The target is a RelE/StbE family addiction module toxin from Lactobacillales.

Target sequence: MKIRQTPAFKRDLKRYKKKHYDITKVKVAVECIISKDTYKLKTVYKDHSLKGNWQGYRELHIEDDWLLIYKIEKESITLVLTRTGKHDDLFD

Starting minibinder: GQEAIEEYIRRRTERIMAAFAAAGGDKKAKRRLKREMRETVRLAQAAGVAAGRGIEVEVSEPEEDEDEDDEDVLVEWLFKVLLLLPQ

Co-folded model of the target and the binder:
């Protein structure tokens, strides 16, 4: 599976790393997506599809307030890491 | 072995990140460290292939662009290394 990071995701990672968040938690969540562990995605990460302007994207909770927004492009078998961060940073 | 290679890659990554944080405004040092991190991603991808892991990241040589934030590029490469190595 190919993994891409959008420019916004790269900026999100930089910001959170500077705030001393543990970005390895993002890695662990991504591994769960790649392994297609749907039980853990649903139960641990509360993974769900987004609607409206985010149609086609998915969201999971790295922590209660810390989100990862991603999309899977099936044609290229690519995981697109789109945004990460606290709810208010992503939706305000 | 494989574990020794992966540990080398982790230590190399940590050293590069620490040196980058210490480099301040030294653009020449930061350019060198970015090149070293890109090579580290290549090593990590090769180690993953040898171990049979099916994760692929882009390892292109981006143009050194003065408009692009060096720290954003380095964090991107760090995250690529993290994705390519086991826990």
């Amino acid at each position: 599976m190919k993994i891409r990071q959008t420019p916004a995701f790269k900026r999100d990672l930089k910001r959170y790393k500077k705030k001393h968040y543990d970005i390895t938690k993002v890695k662990v969540a991504v591994e769960c997506i790649i392994s297609k562990d749907t039980y853990k995605l649903k139960t641990v990460y509360k993974d769900h599809s987004l609607k409206g302007n985010w149609q086609g994207y998915r969201e999971l909770h790295i922590e209660d307030d810390w989100l990862l927004i991603y999309k899977i492009e099936k044609e290229s078998i690519t995981l697109v890491l789109t945004r990460t961060g606290k709810h208010d940073d992503l939706f305000d | 072995g494989q574990e020794a290679i992966e540990e080398y890659i982790r230590r190399r990554t940590e050293r590069i990140m620490a040196a980058f944080a210490a480099a301040g405004g030294d653009k020449k040092a930061k350019r060198r460290l970015k090149r070293e991190m890109r090579e580290t991603v290549r090593l990590a991808q090769a180690a993953g292939v040898a171990a049979g892991r099916g994760i692929e990241v882009e390892v292109s040589e981006p143009e050194e662009d003065e408009d692009e934030d060096d720290e954003d590029v380095l964090v991107e490469w760090l995250f690529k290394v993290l994705l390519l190595l086991p826990q």

All structures and binding effects described here are computed predictions, not measurements.

The first step is V57->T, in the binder's first strand, and its interface is likely worse than that of the parent, meaning the best design so far. Valine and threonine both just graze the target's I3, so the contacts don't explain the drop. The two are similar in shape, which suggests that a hydroxyl is less welcome than a methyl beside this hydrophobic neighbor. The starting design remains the parent.

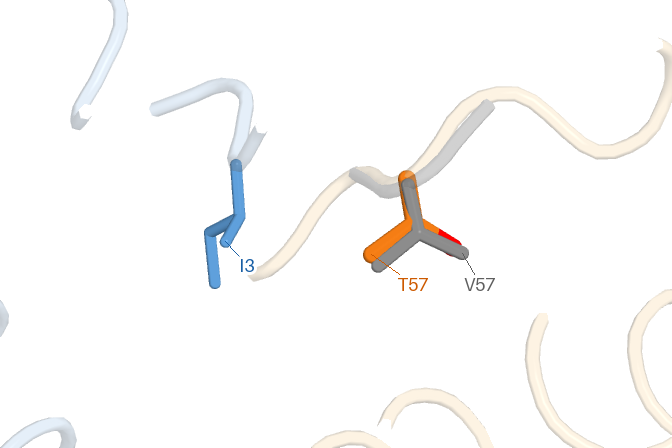
V57->T beside the target's I3, with the old side chain in gray, the new one in orange and the target in blue. Each close-up shows one of several predicted models, with close polar atoms joined by dashes; the text goes by what most predictions agree on, which may be fewer bonds.

With V75->R, in the binder's third helix, one would expect weaker binding than the parent's. Valine rests against the target's L13 and K14. Arginine gives up that fit and brings a positive charge near the target's K17, while the binder's L78, F79 and L82 each lose some packing. Repulsion and extra bulk probably both hurt, and valine stays.

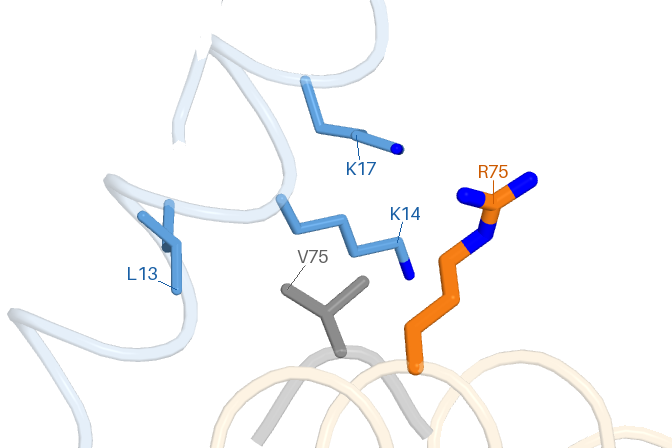
V75->R with the target's L13, K14 and K17.

Further along that helix, K80->F is predicted to bind the target about as strongly as the parent. Lysine only brushes the target's Q5, whereas phenylalanine lies against both Q5 and I3, and the binder's E58 gains a backbone hydrogen bond to that same I3. The added contacts bring no net benefit, perhaps because fitting the ring in has its own cost. The edit is set aside.

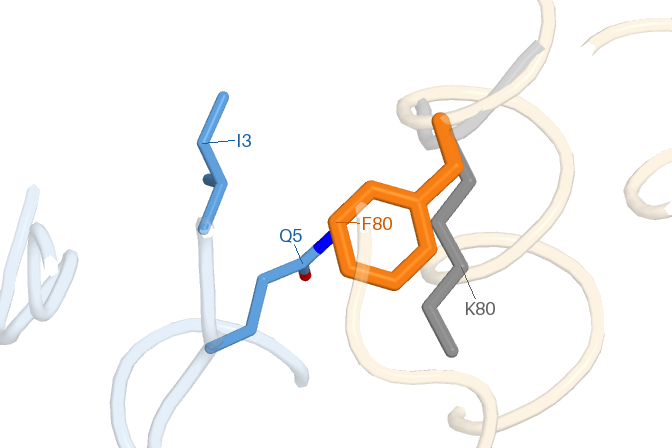
K80->F with the target's I3 and Q5.

The binder with R32->E, an edit in its second helix, should hold the target about as avidly as the parent. Neither side chain makes lasting contact with the target, which probably explains why even a charge reversal matters so little. The parent keeps R32.

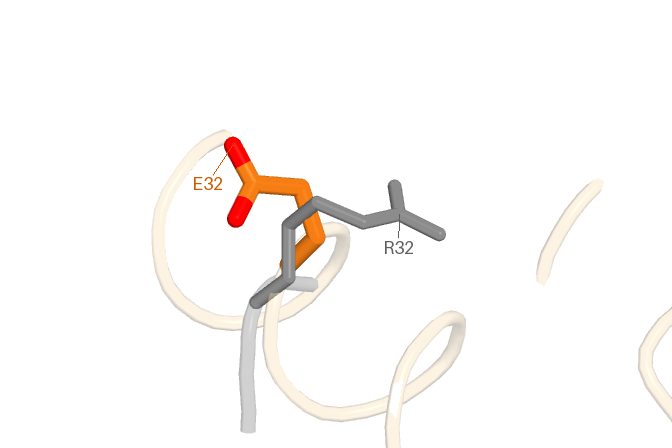
R32->E, with no target residue near enough to draw.

Back in the third helix, placing K80->A in the parent shifts predicted binding favorably, and by a large margin. Alanine, like lysine, hardly reaches the target's Q5, and the gains appear elsewhere. The binder's V57 now packs against the target's I3, and the binder's E58 forms a backbone hydrogen bond with I3 and leans on the target's R4. The binder's F79 does lose touch with the target's L81. A plausible reading is that a small side chain at position 80 leaves room for the binder's strand to settle against the target's. This variant becomes the parent.

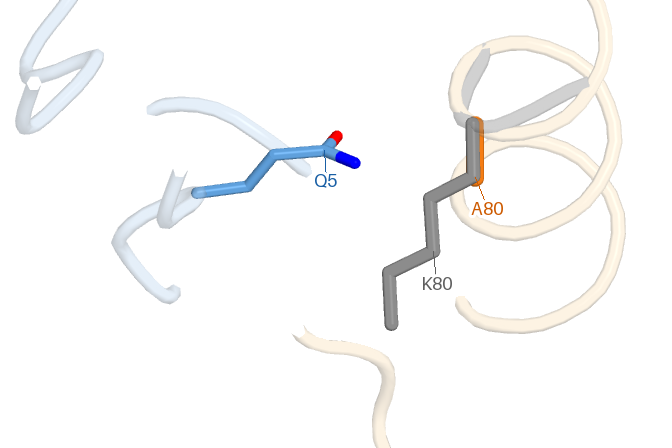
K80->A next to the target's Q5.

So here's the deal with L85->Y, in the binder's tail loop: it is predicted to bind far worse. With leucine, the backbone here hydrogen bonds to the target's K27. Tyrosine only skims the target's K27 and E31, and that bond disappears, along with the one from the binder's L82 backbone to K27. The larger ring may pull the end of the helix out of position. Leucine stays.

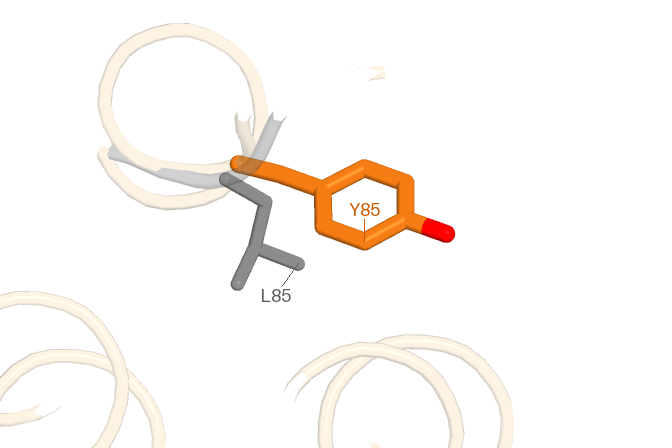
L85->Y, with no target residue close enough to show.

The interface with L74->M, in the third helix, is likely on a par with the parent's. Neither leucine nor methionine steadily engages the target. The binder's L78 picks up packing against the target's I23, but to no apparent advantage, and the edit is not kept.

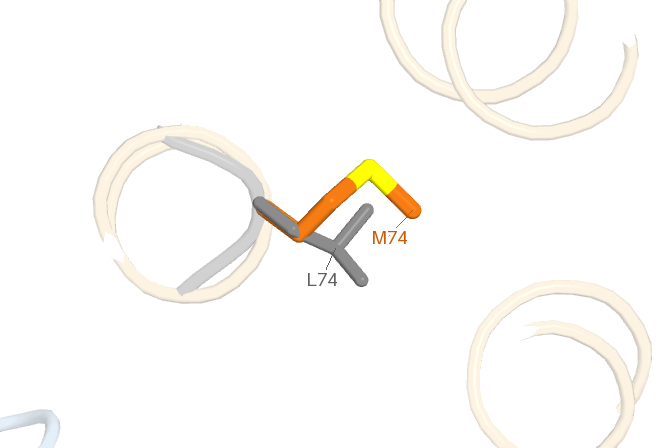
L74->M, with no target residue within drawing range.

One would expect the strand edit V57->R to bind far more weakly than the parent. Arginine still lies against the target's I3 and even adds a salt bridge to its E31. However, backbone hydrogen bonds from the binder's G54 to the target's M1 and from the binder's E56 to the target's I3 are lost, as is the packing of the binder's E58 against the target's R4. The salt bridge seems poor compensation for disturbed strand pairing, and valine is retained.

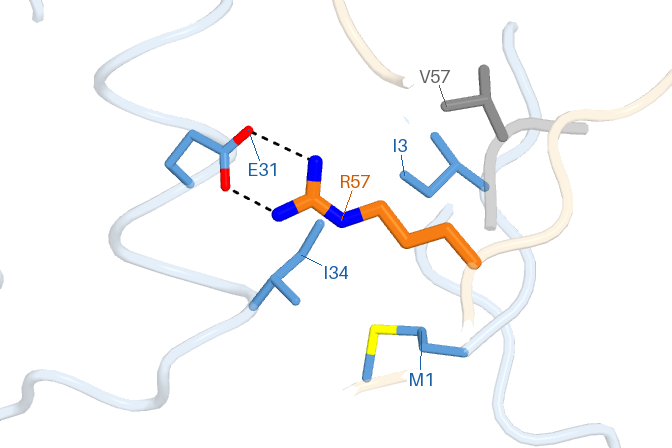
V57->R with the target's M1, I3, E31 and I34, the old binder overlaid on the new pose.

For E76->T, in the third helix, computed binding is much weaker than the parent's. Glutamate forms a salt bridge with the target's K10, packs against it, and shares a backbone-mediated hydrogen bond with the target's Q5. Threonine keeps only the packing, and a salt bridge between the binder's E58 and the target's R4 also goes. The position appears to need glutamate's reach, its charge or both, so E76 stays.

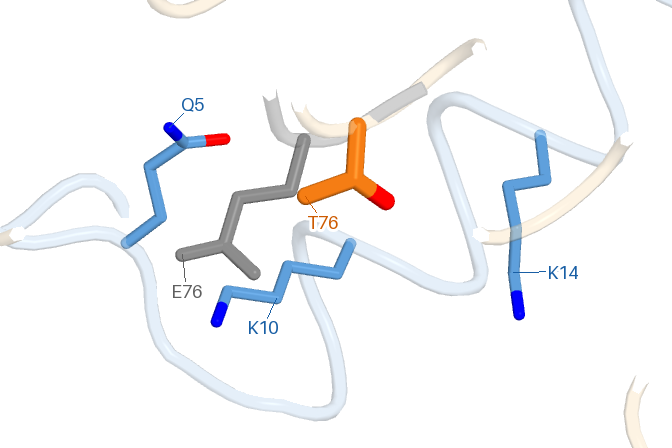
E76->T among the target's Q5, K10 and K14.

The binder with S60->A, in the loop after the strand, should bind less avidly than the parent. Serine hydrogen bonds to the target's K10, while alanine, lacking the hydroxyl, makes only glancing contact. The salt bridge from the binder's E58 to the target's R4 is lost too. These missing polar contacts may account for the decline, and the parent is unchanged.

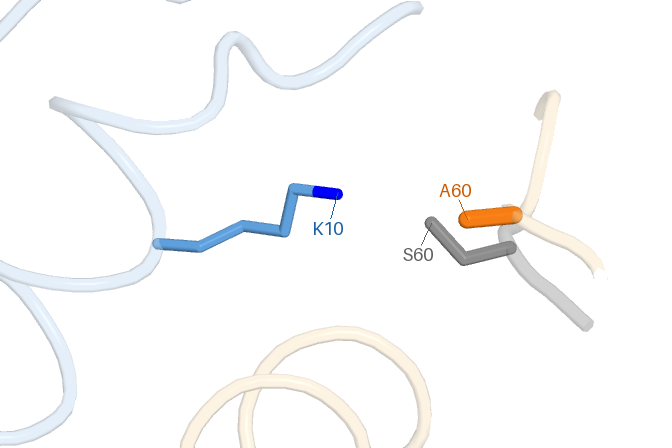
S60->A beside the target's K10.

Putting A80->L into the parent's third helix shifts predicted binding sharply for the worse. Leucine engages the target's Q5 no more than alanine does. The binder's F79 regains the target's L81, but the binder's V57 loses its packing against the target's I3, partly reversing what alanine brought. With lysine, phenylalanine and leucine all trailing alanine, small size looks more important here than hydrophobicity. A80 stays.

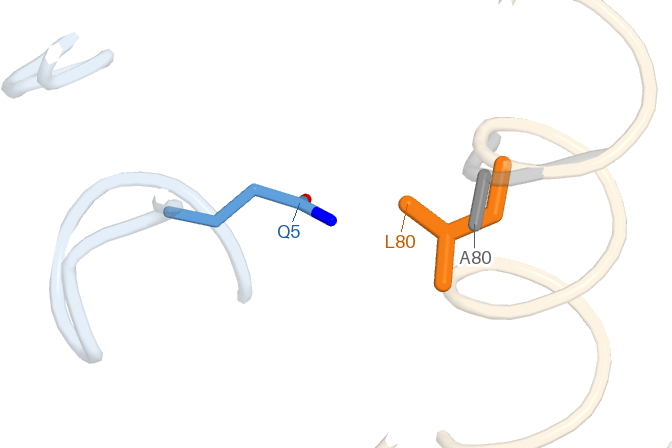
A80->L next to the target's Q5.

Here's the story with E3->A, in the binder's first helix: modelled binding is about the same. Neither residue has a stable contact with the target, so there is presumably little to gain or lose. The edit is left behind.

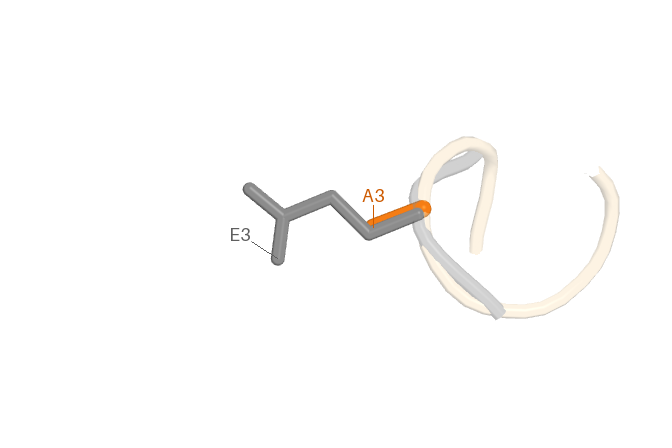
E3->A, with no target residue near enough to appear.

With D72->E, early in the third helix, the interface is likely better than the parent's. Aspartate packs against the target's K14 and forms a salt bridge with it. Glutamate, one methylene longer, lies against the target's K10 and R11 instead. Elsewhere, the binder's L78 gains packing with the target's I23, and the binder's E58 loses its salt bridge to the target's R4. The extra reach may suit this positively charged patch, though such a mixed trade doesn't fully explain the gain. The edit joins A80 in the parent.

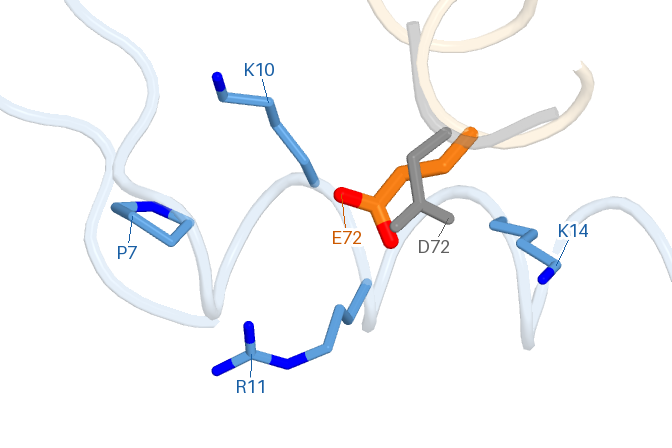
D72->E with the target's P7, K10, R11 and K14.

One would expect W77->L, in the same helix, to bind the target more tightly than this new parent. Neither residue is in steady contact with the target, and the other changes are losses: the binder's S60 drops its hydrogen bond to the target's K10, and its L78 and L82 stop packing against the target's I23 and K27, respectively. The contacts don't account for the improvement, which might arise within the binder's own fold. L77 is carried forward.

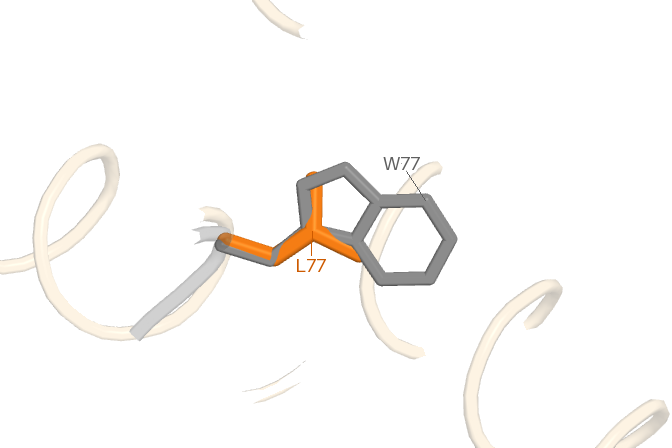
W77->L, with no target residue close enough to draw.

When F79->M is assessed, also in the third helix, its predicted binding is about as strong as the parent's. Phenylalanine nestles among the target's F9, L13, V26 and K27. Methionine keeps L13 and V26 and trades the others for Q5 and I23. Meanwhile, the binder's E72 gains a hydrogen bond to the backbone of the target's R11, and its L78 and L82 gain packing with the target's I23 and T24. A flexible hydrophobic chain can apparently stand in for the ring, but with no advantage, F79 stays.

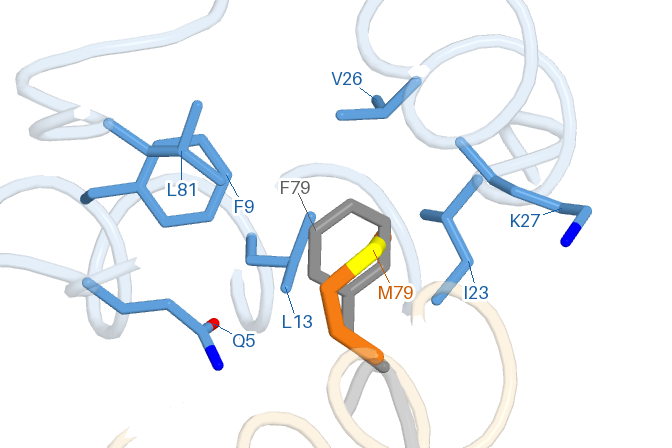
F79->M among the target's Q5, F9, L13, I23, V26, K27 and L81.

The binder with L82->M, near the end of that helix, should bind about as avidly as the parent. Both residues pack against the target's I23 and hydrogen bond to its K27 through their backbone. Methionine adds packing with the target's T24 and K27, while the binder's Q87 stops resting against the target's E31. These changes may cancel out, and the parent keeps leucine.

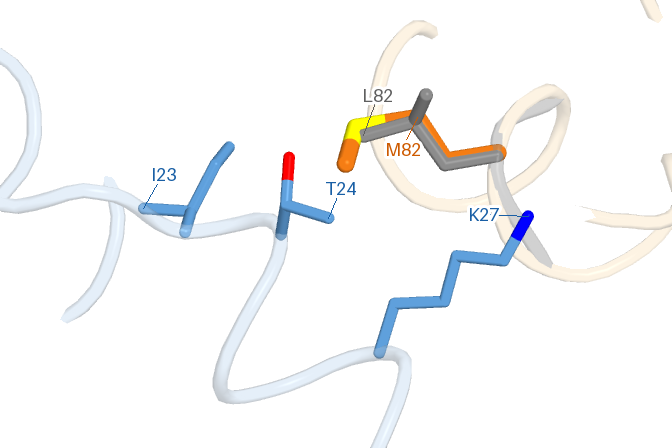
L82->M with the target's I23, T24 and K27.

The best design overall carries K80->A, D72->E and W77->L. It is predicted to bind far better than the start, with a confidently modelled interface.

Final sequence: GQEAIEEYIRRRTERIMAAFAAAGGDKKAKRRLKREMRETVRLAQAAGVAAGRGIEVEVSEPEEDEDEDDEEVLVELLFAVLLLLPQ

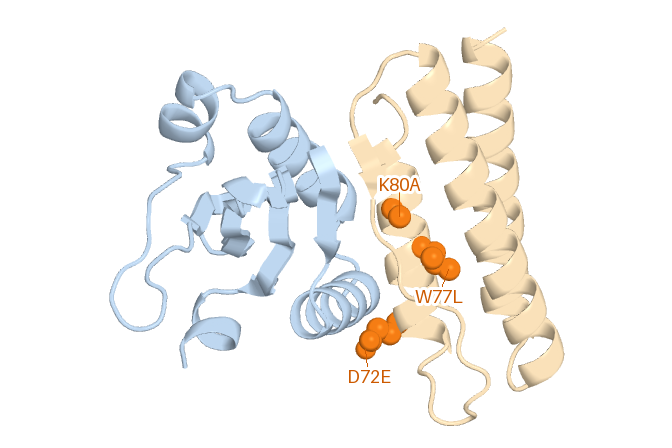
The final complex, with the target in pale blue, the binder in pale orange and the side chains that differ from the start as orange spheres.

So what does this target want? The predictions favor a binder that pairs a strand with the target's N-terminal strand and lays a helix alongside. The backbones of the binder's G54, E56 and E58 bond to the target's M1 and I3, with the binder's I55 and V57 supplying hydrophobic packing. At position 57, valine is preferred to polar threonine or long, charged arginine.

On the binder's helix, the predictions favor acidic residues facing the target's K10, R11 and K14, especially glutamate at 72 and 76. Serine is preferred to alanine at loop position 60, although its hydrogen bond is absent from the final model. The binder's V75, L78, F79, L82 and L83 form the hydrophobic face, with methionine tolerated at 79 or 82. Position 80 does best with little alanine, and 77 does better with leucine than tryptophan.

The models argue against arginine at binder position 75, where it meets the target's lysines, against bulk at 80, and against tyrosine at 85, which costs the backbone bonds to the target's K27. They also favor preserving the strand pairing over adding a side-chain contact that disturbs it.